User: The target is a putative TetR-family transcriptional regulator from Streptomyces.

Target sequence: MYRHFADRRELIHHVTLSVMSRVAEQAESALAEEPDAFVALGRFVHAAADERIGALCPLLSDGIDKEHPDHIAARDRLDAGIDALMGAARAAGRLRADIDVGDLMVALTQLTRPLPGSGCVDFDAFVHRHLQLFLDGLSAPARSELPGSAVTLEGLQHRP

Starting minibinder: SAQRVLEILLLLKVSIPESEENKDIVKEAMFMYAGDYKSPEVERLVREGREAVKNGVSPFEVLDTFIRAFMNQ

Predicted structure:
Amino acid sequence: MYRHFADRRELIHHVTLSVMSRVAEQAESALAEEPDAFVALGRFVHAAADERIGALCPLLSDGIDKEHPDHIAARDRLDAGIDALMGAARAAGRLRADIDVGDLMVALTQLTRPLPGSGCVDFDAFVHRHLQLFLDGLSAPARSELPGSAVTLEGLQHRP
Amino acid sequence: SAQRVLEILLLLKVSIPESEENKDIVKEAMFMYAGDYKSPEVERLVREGREAVKNGVSPFEVLDTFIRAFMNQ
């Protein structure tokens, strides 16, 4: 009998590419369809949570063949979409000056990553509330200083 | 780890559309990953899930049950 996946590596490859493509499409659609650039960013953030980006990003850093051409291409598309959303929000004066793409990616992962054994019965029910609080904190004008420096996408890529 | 299995199960749910033709794929994938986590509770969960699928329960319903169970690990 023919199997669709020969092993775990093939399964991970297929699943991660599928979710990366869906998240990239969400970024592209939000940018194209929303006239307000900060609303587009917010739409993307909530949609990425629904696509389970918090489960995806740990696998992209530690669970895949990062050198595979398919993964490189999919990652480039996703990164370009996120960069375009952030750039549009910044150009519109809606984004605080001390935040970059790396800050968004880390926060999005941390706020949406599933937490087994946390004792939180309805974790998914809180994700969108937390994301909205985070989005409010991204908006200009900034209400307080942030420690450290804005994290670029390149800066994030040099971390293990 | 329970974290990694849960991550995989959630990605399966969002990446494989619920349909008759995808039941076999989802079944194979979820048991491949859930079956590796060694605890008495998970081993029982996997055994009951296999029996449920044999008795006609949708693999997508079993996937939801697995996700809920692993969230509580």
């Amino acid at each position: 009998m023919y199997r669709h996946f020969a092993d775990r590596r093939e399964l991970i490859h297929h699943v991660t590419l599928s979710v990366m493509s869906r998240v990239a499409e969400q970024a592209e659609s939000a940018l194209a369809e929303e006239p307000d650039a900060f609303v587009a960013l917010g739409r993307f953030v909530h949609a990425a949570a629904d696509e389970r980006i918090g489960a995806l990003c740990p696998l992209l850093s530690d669970g895949i063949d990062k050198e595979h051409p398919d993964h490189i291409a999919a990652r480039d598309r996703l990164d370009a979409g996120i960069d375009a959303l952030m750039g549009a929000a910044r150009a519109a004066g809606r984004l605080r000056a001390d935040i970059d793409v790396g800050d968004l990616m880390v926060a999005l992962t941390q706020l949406t990553r599933p937490l087994p054994g946390s004792g939180c019965v309805d974790f998914d029910a809180f994700v969108h509330r937390h994301l909205q609080l985070f989005l409010d904190g991204l908006s200009a004008p900034a209400r307080s200083e942030l420690p450290g420096s804005a994290v670029t996408l390149e800066g994030l890529q040099h971390r293990p | 780890s329970a974290q990694r299995v849960l991550e995989i199960l959630l990605l399966l749910k969002v990446s494989i559309p619920e349909s008759e033709e995808n039941k076999d794929i989802v079944k194979e994938a979820m048991f491949m990953y859930a079956g590796d986590y060694k605890s008495p509770e998970v081993e029982r969960l996997v055994r009951e899930g296999r029996e449920a699928v044999k008795n006609g329960v949708s693999p997508f319903e079993v996937l939801d049950t697995f996700i809920r169970a692993f969230m509580n690990q």

Reply: Every structure and binding outcome here is a computational prediction, not an assay result.

User: The binder's Leu10 rests against the target's Arg52 and Pro114. True or false: L10Q is predicted to bind better than the starting design.

Reply: False, it is predicted to bind far worse. No reliable bound arrangement emerges, so its contacts are unknown. Leucine probably supplies a nonpolar surface for the proline ring and the arginine's carbon stem, which a polar amide replaces poorly.

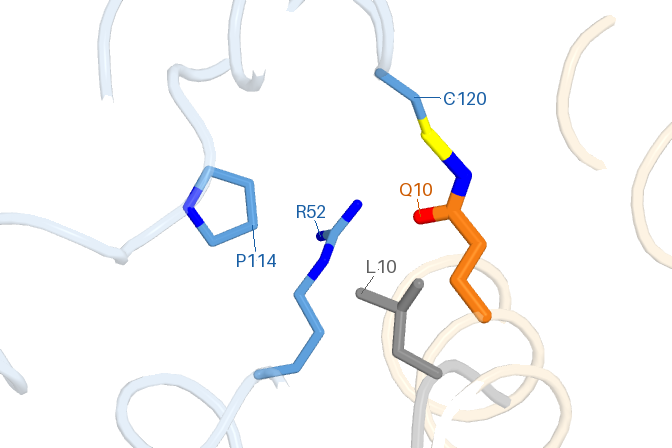
L10Q beside target Arg52 and Pro114, with the old side chain gray, the new one orange and target residues blue. In every panel, a dashed line is a polar contact in that particular model; only those that persist from model to model count as bonds in the text.

User: Binder Glu7 touches target Ala55 and Pro58 and forms a salt bridge with Arg113. Binder Ser15 grazes target Val15, Ser18 and Val19, and binder Ile25 meets target Phe5. Does E7W + S15K + I25L strengthen predicted binding?

Reply: No, predicted binding gets much weaker, and the binder's placement is uncertain. A bulky tryptophan may crowd the interface, but any of these changes could contribute.

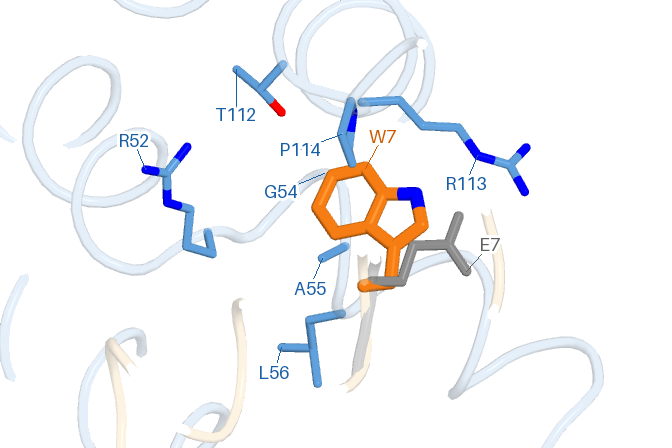
E7W near target Ala55, Arg113 and Pro114, with the candidate overlaid on the earlier design's pose.

User: E7W + I8F + L11Y replaces that same glutamate, along with binder Ile8, which touches target Ile12, and binder Leu11, which sits among target Val15, Val19, Ala55 and Leu56. Could it give a tighter modelled hold?

Reply: No, a far looser one is predicted, with no dependable contacts to read. Aromatic rings may be too large for this face of the binder's first helix, though no single change is isolated.

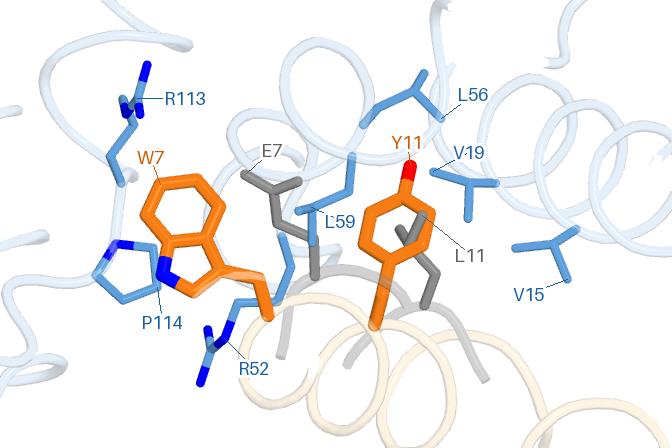
L11Y and E7W with target Val15, Val19, Leu56 and Arg113.

User: On the binder's second helix, Tyr33 lies against target Arg8, Leu11 and Ile12. True or false: Y33V should outperform the starting design in predicted binding.

Reply: True, by a large predicted margin, and it becomes the current lead. Val33 keeps only the contact with target Leu11, while binder Glu28 now touches target His4 and hydrogen-bonds to the backbone of His4 and Phe5. Removing the big ring probably lets this helix settle against the target's N-terminal loop.

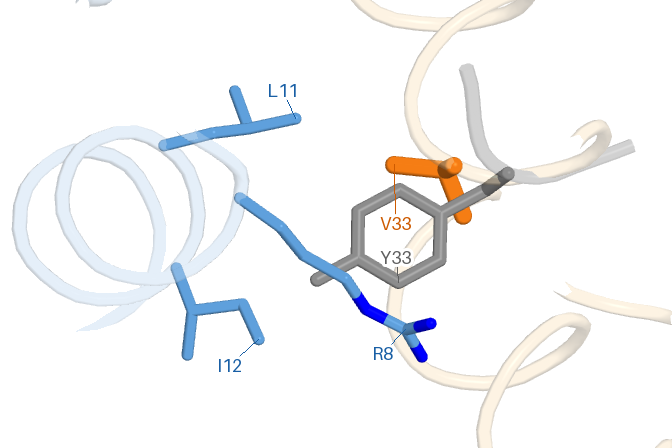
Y33V with target Arg8, Leu11 and Ile12.

User: In the current lead, binder Glu7 contacts target Ala55, Pro58 and Leu59. Does E7D strengthen computed binding?

Reply: No, computed binding stays about the same, so the change is not kept. The shorter Asp7 loses target Pro58 but forms a salt bridge with target Arg113, which binder Gln3 also now touches. These gains and losses may offset each other.

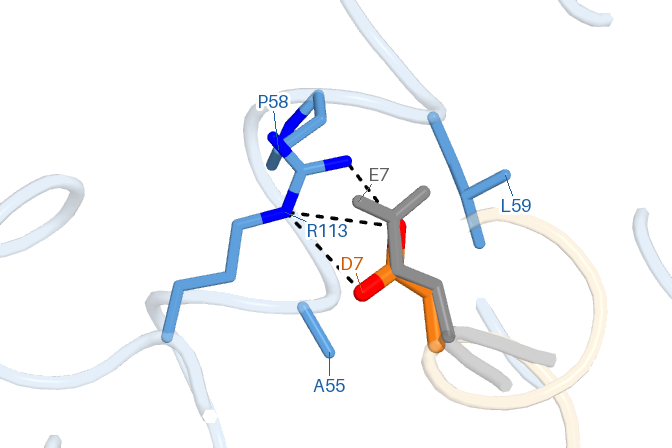
E7D with target Ala55, Pro58, Leu59 and Arg113.

User: Binder Leu12 only brushes target Leu11 and Val15, as binder Asp24 does target Met1 and His4, and binder Gln73 target Pro116. Could L12M + D24L + Q73D tighten the predicted hold?

Reply: No, the predicted hold is much looser, and the complex cannot be modelled with confidence. Such faint original contacts do not explain so large a drop.

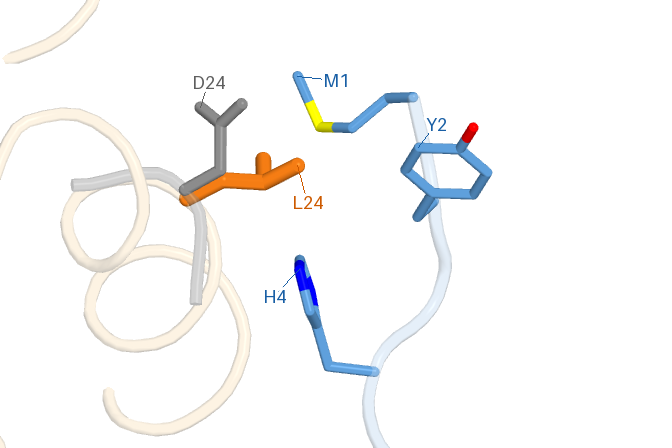
D24L near target Met1, Tyr2 and His4, with the candidate superimposed on the earlier design's pose.

User: L6F + E7D + L10I alters binder Leu6, on target Pro114 and Pro116; binder Glu7, on target Ala55, Pro58 and Leu59; and binder Leu10, on target Arg52, Ala55 and Pro114. True or false: it is expected to bind better than the current lead.

Reply: False, it is expected to underperform. Phe6 loses target Pro116, Ile10 loses target Pro114, and binder Gln3 loses its hydrogen bond to the Pro114 backbone. Binder Leu11 also leaves target Leu59, although Asp7 again pairs with target Arg113. Since E7D alone ties, the leucine replacements are the likelier cause, perhaps by fitting the target's proline-rich loop less well.

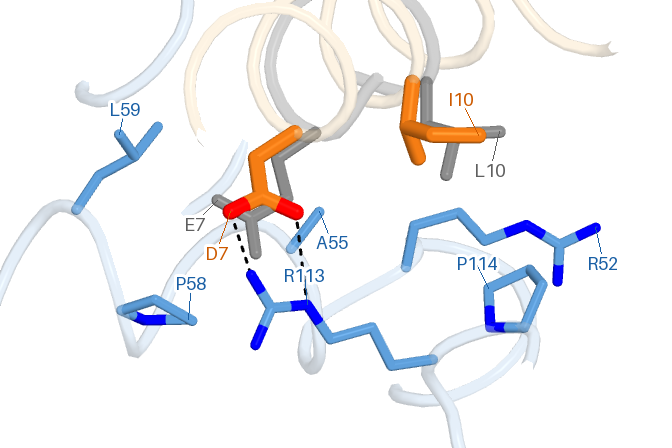
E7D and L10I with target Arg52, Ala55, Arg113 and Pro114.

User: E7N removes the binder's charge beside target Ala55, Pro58 and Leu59. Does it strengthen modelled binding?

Reply: No, modelled binding is about level, and the current lead stays. Asn7 touches target Ala55 and Leu59, and binder Leu12 gains contact with target Val15. A negative charge seems dispensable here.

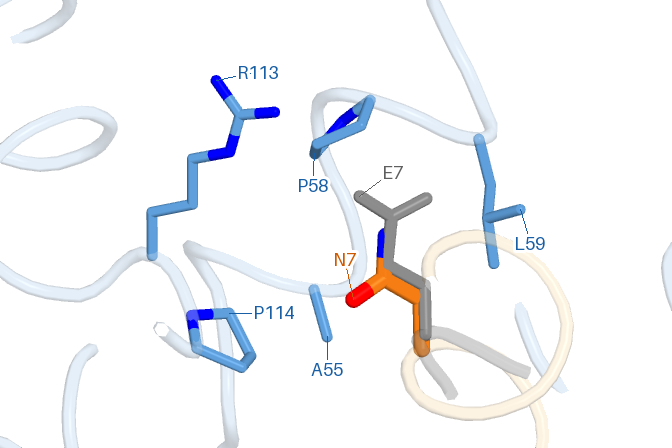
E7N with target Ala55, Pro58, Leu59 and Arg113.

User: Binder Arg4 leans on target Leu59 and forms a salt bridge with target Asp62. Could R4Y give a tighter predicted hold?

Reply: No, the predicted hold stays similar, so Arg4 remains. Tyr4 gives up the salt bridge but touches target Ile12 as well as Leu59, and the backbone of binder Val14 gains a hydrogen bond to target Arg22. The added contacts plausibly make up for the lost charge pair.

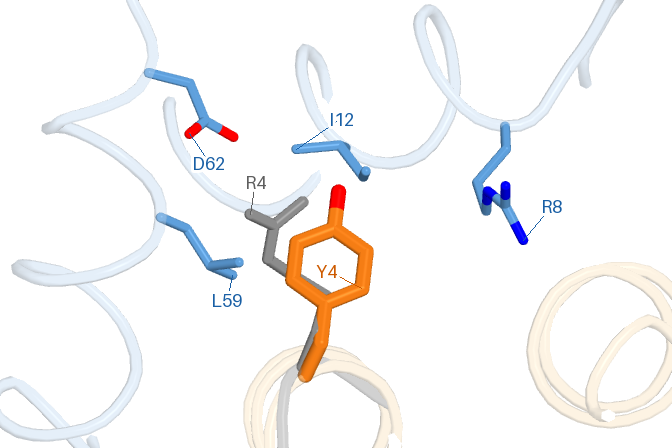
R4Y with target Ile12, Leu59 and Asp62.

User: E7V puts a nonpolar side chain where the binder's glutamate meets target Ala55, Pro58 and Leu59. True or false: it beats the current lead in computed binding.

Reply: False, the two are predicted to tie, and it is set aside. Val7 keeps those contacts. Binder Val14 and Ser15 gain hydrogen bonds to target Arg22, but binder Gln3 and Leu6 lose their links to target Pro114, and binder Leu11 loses target Leu59. One end of the helix appears to gain what the other gives up.

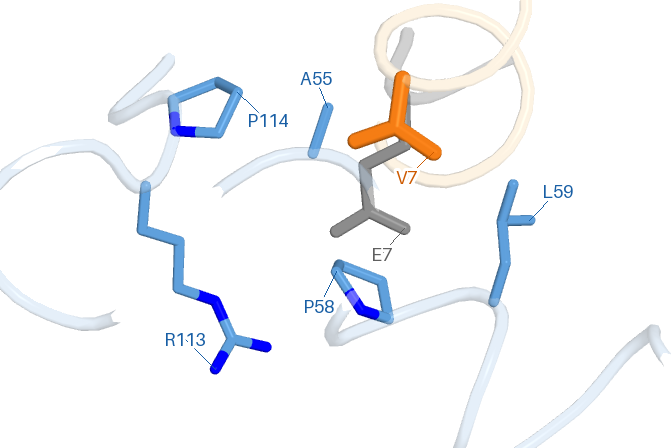
E7V with target Ala55, Pro58, Leu59 and Pro114.

User: Binder Leu11 nestles among target Val15, Val19, Arg52, Ala55, Leu56 and Leu59. Binder Ala29 touches target Phe5 and Leu11, while binder Met71 touches target Leu115 and shares a backbone hydrogen bond with Gly117. Does L11Y + A29E + M71V strengthen predicted binding?

Reply: No, it is predicted to be far weaker, without a trustworthy docked structure. Tyrosine may overfill the leucine's hydrophobic pocket, and glutamate brings charge to a nonpolar patch. Both candidates with L11Y fare badly, but neither tests it alone.

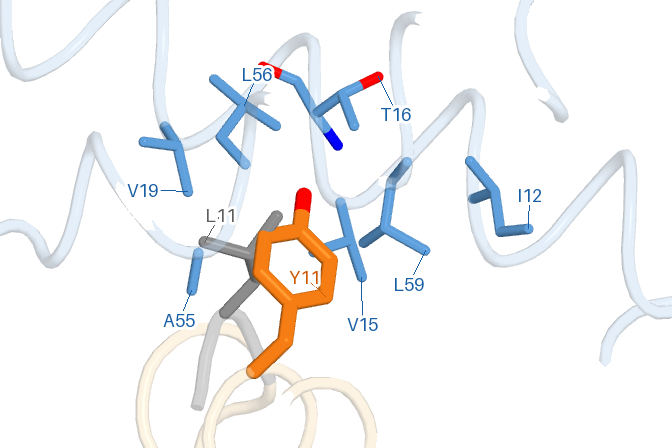
L11Y with target Val15, Val19, Ala55, Leu56 and Leu59.

User: Binder Gln3 hydrogen-bonds to the backbone of target Pro114 and touches Pro116. Could Q3K tighten the modelled hold?

Reply: No, the modelled hold is similar, and Gln3 stays. Lys3 loses both contacts and sits near the like-charged target Arg113. That this costs so little suggests the position contributes modestly.

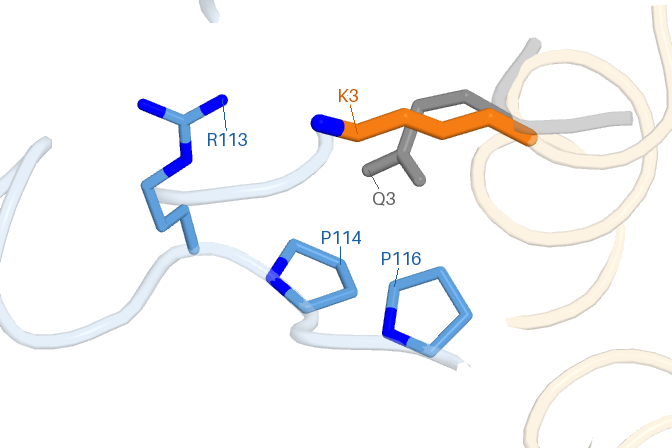
Q3K with target Arg113, Pro114 and Pro116.

User: Binder Ile25 contacts target His4 and Phe5, and binder Met32 lies across target Phe5, Asp7, Arg8 and Leu11. Binder Asp36 forms a salt bridge with that Arg8. True or false: I25T + M32I + D36R is predicted to bind better than the current lead.

Reply: False, it falls far behind in the predictions, and its binding mode is unresolved. Arg36 would turn attraction to target Arg8 into repulsion, while Thr25 and Ile32 could weaken nonpolar packing. Their shares of the loss cannot be separated.

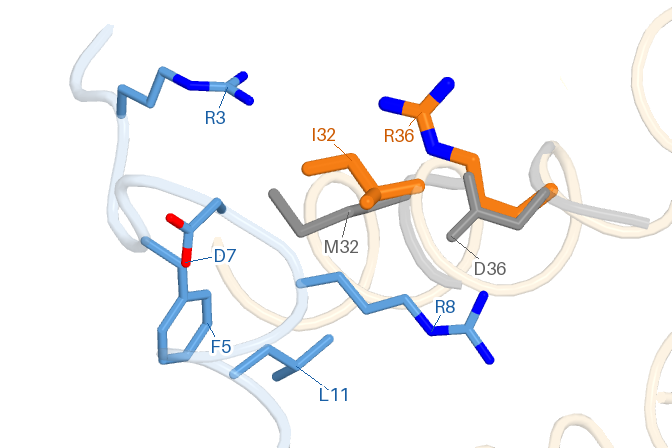
M32I and D36R near target Phe5, Asp7, Arg8 and Leu11, with the candidate overlaid on the earlier design's pose.

User: Binder Leu12 makes only glancing contact with target Leu11 and Val15. Does L12V strengthen computed binding?

Reply: Yes, computed binding strengthens, and the current lead now carries Y33V + L12V. Val12 skims the same residues, and binder Ala29 loses its contact with target Phe5. The contacts do not account for the gain.

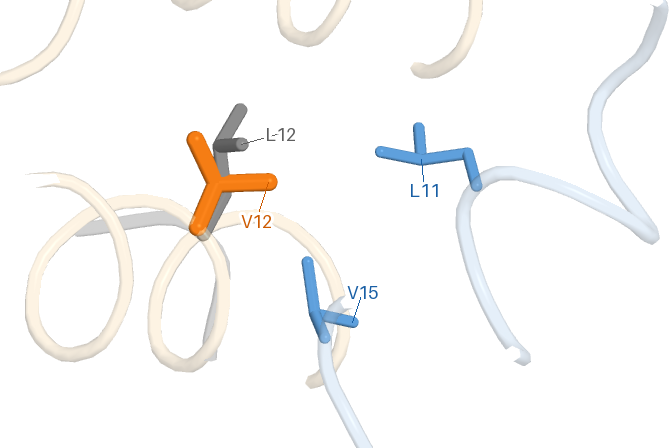
L12V with target Leu11 and Val15.

User: Binder Ser15 lightly touches target Val15, Ser18 and Val19, binder Glu20 has no consistent partner, and binder Asn72 grazes target Gly117 and Gly119. Could S15N + E20D + N72S give a tighter predicted hold?

Reply: No, the predicted hold is looser. Yet Asn15 rests on target Val15 and hydrogen-bonds to its backbone and to target Ser18 and Arg22, while binder Leu11 trades target Thr16 for Arg52. Asp20 and Ser72 make little or no contact. The cause is unclear, though new hydrogen bonds do not always repay the cost of stripping water from polar groups.

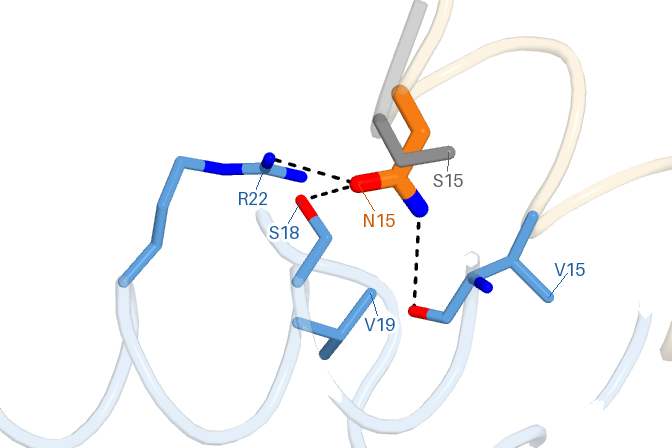
S15N with target Val15, Ser18, Val19 and Arg22.

User: Binder Glu28 forms a salt bridge with target Arg3 and hydrogen-bonds to target His4 and the backbone of His4 and Phe5. True or false: E28W would outperform the current lead in modelled binding.

Reply: False, it is predicted to underperform. Trp28 lies against target Phe5, Ala6 and Asp7 with none of those polar bonds, and binder Met32 loses target Phe5. Despite some new packing elsewhere, the ring apparently cannot replace a carboxylate that accepts hydrogen bonds from the loop's backbone.

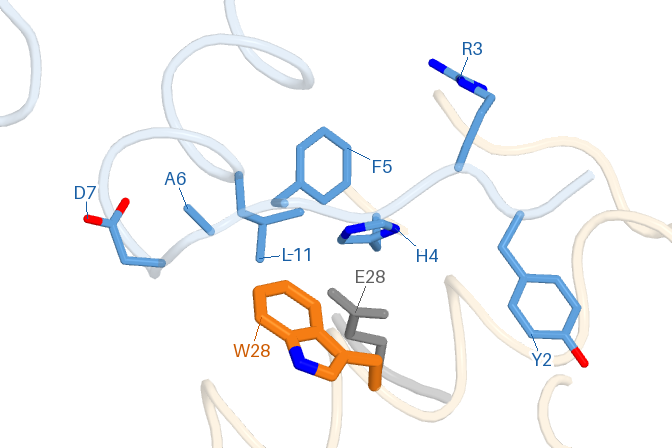
E28W with target Arg3, His4, Phe5, Ala6 and Asp7.

User: In the current lead, binder Glu7 touches target Ala55, Pro58 and Leu59 and pairs with Arg113. Binder Ser15 skims target Val15, Ser18 and Val19, and Ile16, in the binder's adjoining loop, has no lasting target contact. Does E7N + S15T + I16F strengthen predicted binding?

Reply: Yes, predicted binding strengthens, and all three changes join the current lead. Asn7 keeps target Ala55 and Leu59, Thr15 meets target Val15 and hydrogen-bonds to Arg22, and Phe16 reaches target Phe5 and His14. Binder Val14 loses target Arg52. Because E7N alone ties on an earlier lead, the new hydrogen bond and aromatic packing are plausible sources of the gain, but neither is isolated.

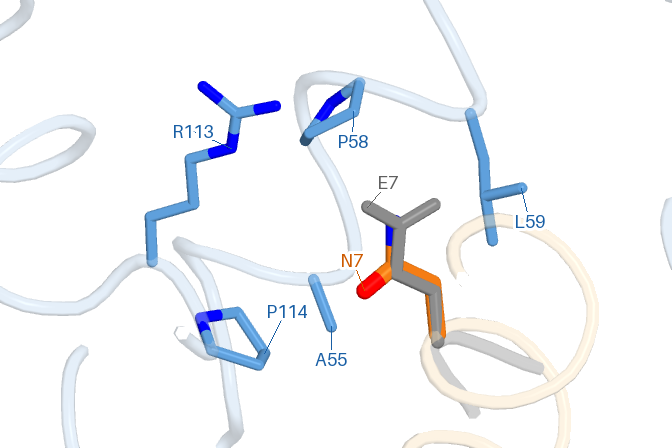
E7N with target Ala55, Pro58, Leu59 and Arg113.

User: Binder Leu6 rests on target Pro114 and Pro116, binder Val12 brushes target Leu11 and Val15, and binder Ala29 sits against target Leu11. Could L6M + V12R + A29I tighten the computed hold?

Reply: No, the computed hold is far looser, with no convincing placement on the target. Arginine and isoleucine may crowd the space around target Leu11, and methionine may fit the prolines differently. The individual effects are unknown.

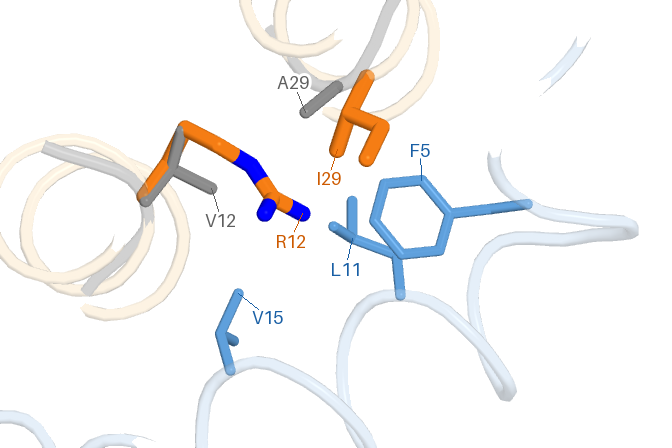
A29I and V12R near target Phe5, Leu11 and Val15, with the candidate superimposed on the earlier design's pose.

User: Which candidate ranks highest overall?

Reply: The one carrying E7N + L12V + S15T + I16F + Y33V. It is predicted to bind far better than the starting design, and its interface is modelled with confidence.

Final sequence: SAQRVLNILLLVKVTFPESEENKDIVKEAMFMVAGDYKSPEVERLVREGREAVKNGVSPFEVLDTFIRAFMNQ

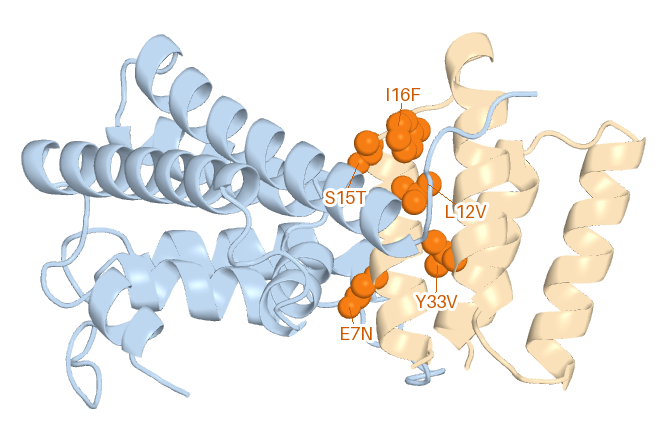
The whole final complex, with the target pale blue, the binder pale orange and side chains that differ from the start as orange spheres.

User: What does this target want from a binder?

Reply: On the binder's first helix, the predictions favor medium-sized nonpolar side chains: Leu10 against target Arg52, Ala55 and Pro114, Leu11 in the pocket around target Val15, Val19 and Leu56, and Leu6 on the target's prolines. Of these, only Leu10 is tested alone. Binder positions 3, 4 and 7 are more forgiving, with glutamate, aspartate, asparagine and valine about equal at 7.

On the second helix, they favor Glu28 for bonding to the backbone of target His4 and Phe5, and a compact valine over tyrosine at 33. Grouped changes also suggest keeping binder Ile25, Ala29 and Met32 along the patch around target Phe5 and Leu11, and binder Asp36 opposite target Arg8. Toward the binder's connecting loop, valine is preferred to leucine at 12, and Thr15 with Phe16 appears useful for reaching target Arg22, Phe5 and His14.

The predictions disfavor a polar glutamine at binder position 10 and tryptophan at 28. Less certainly, since these changes come in groups, they argue against large aromatics at 7 and 11, anything bulky or charged at 29, and positive charge at 12 or 36.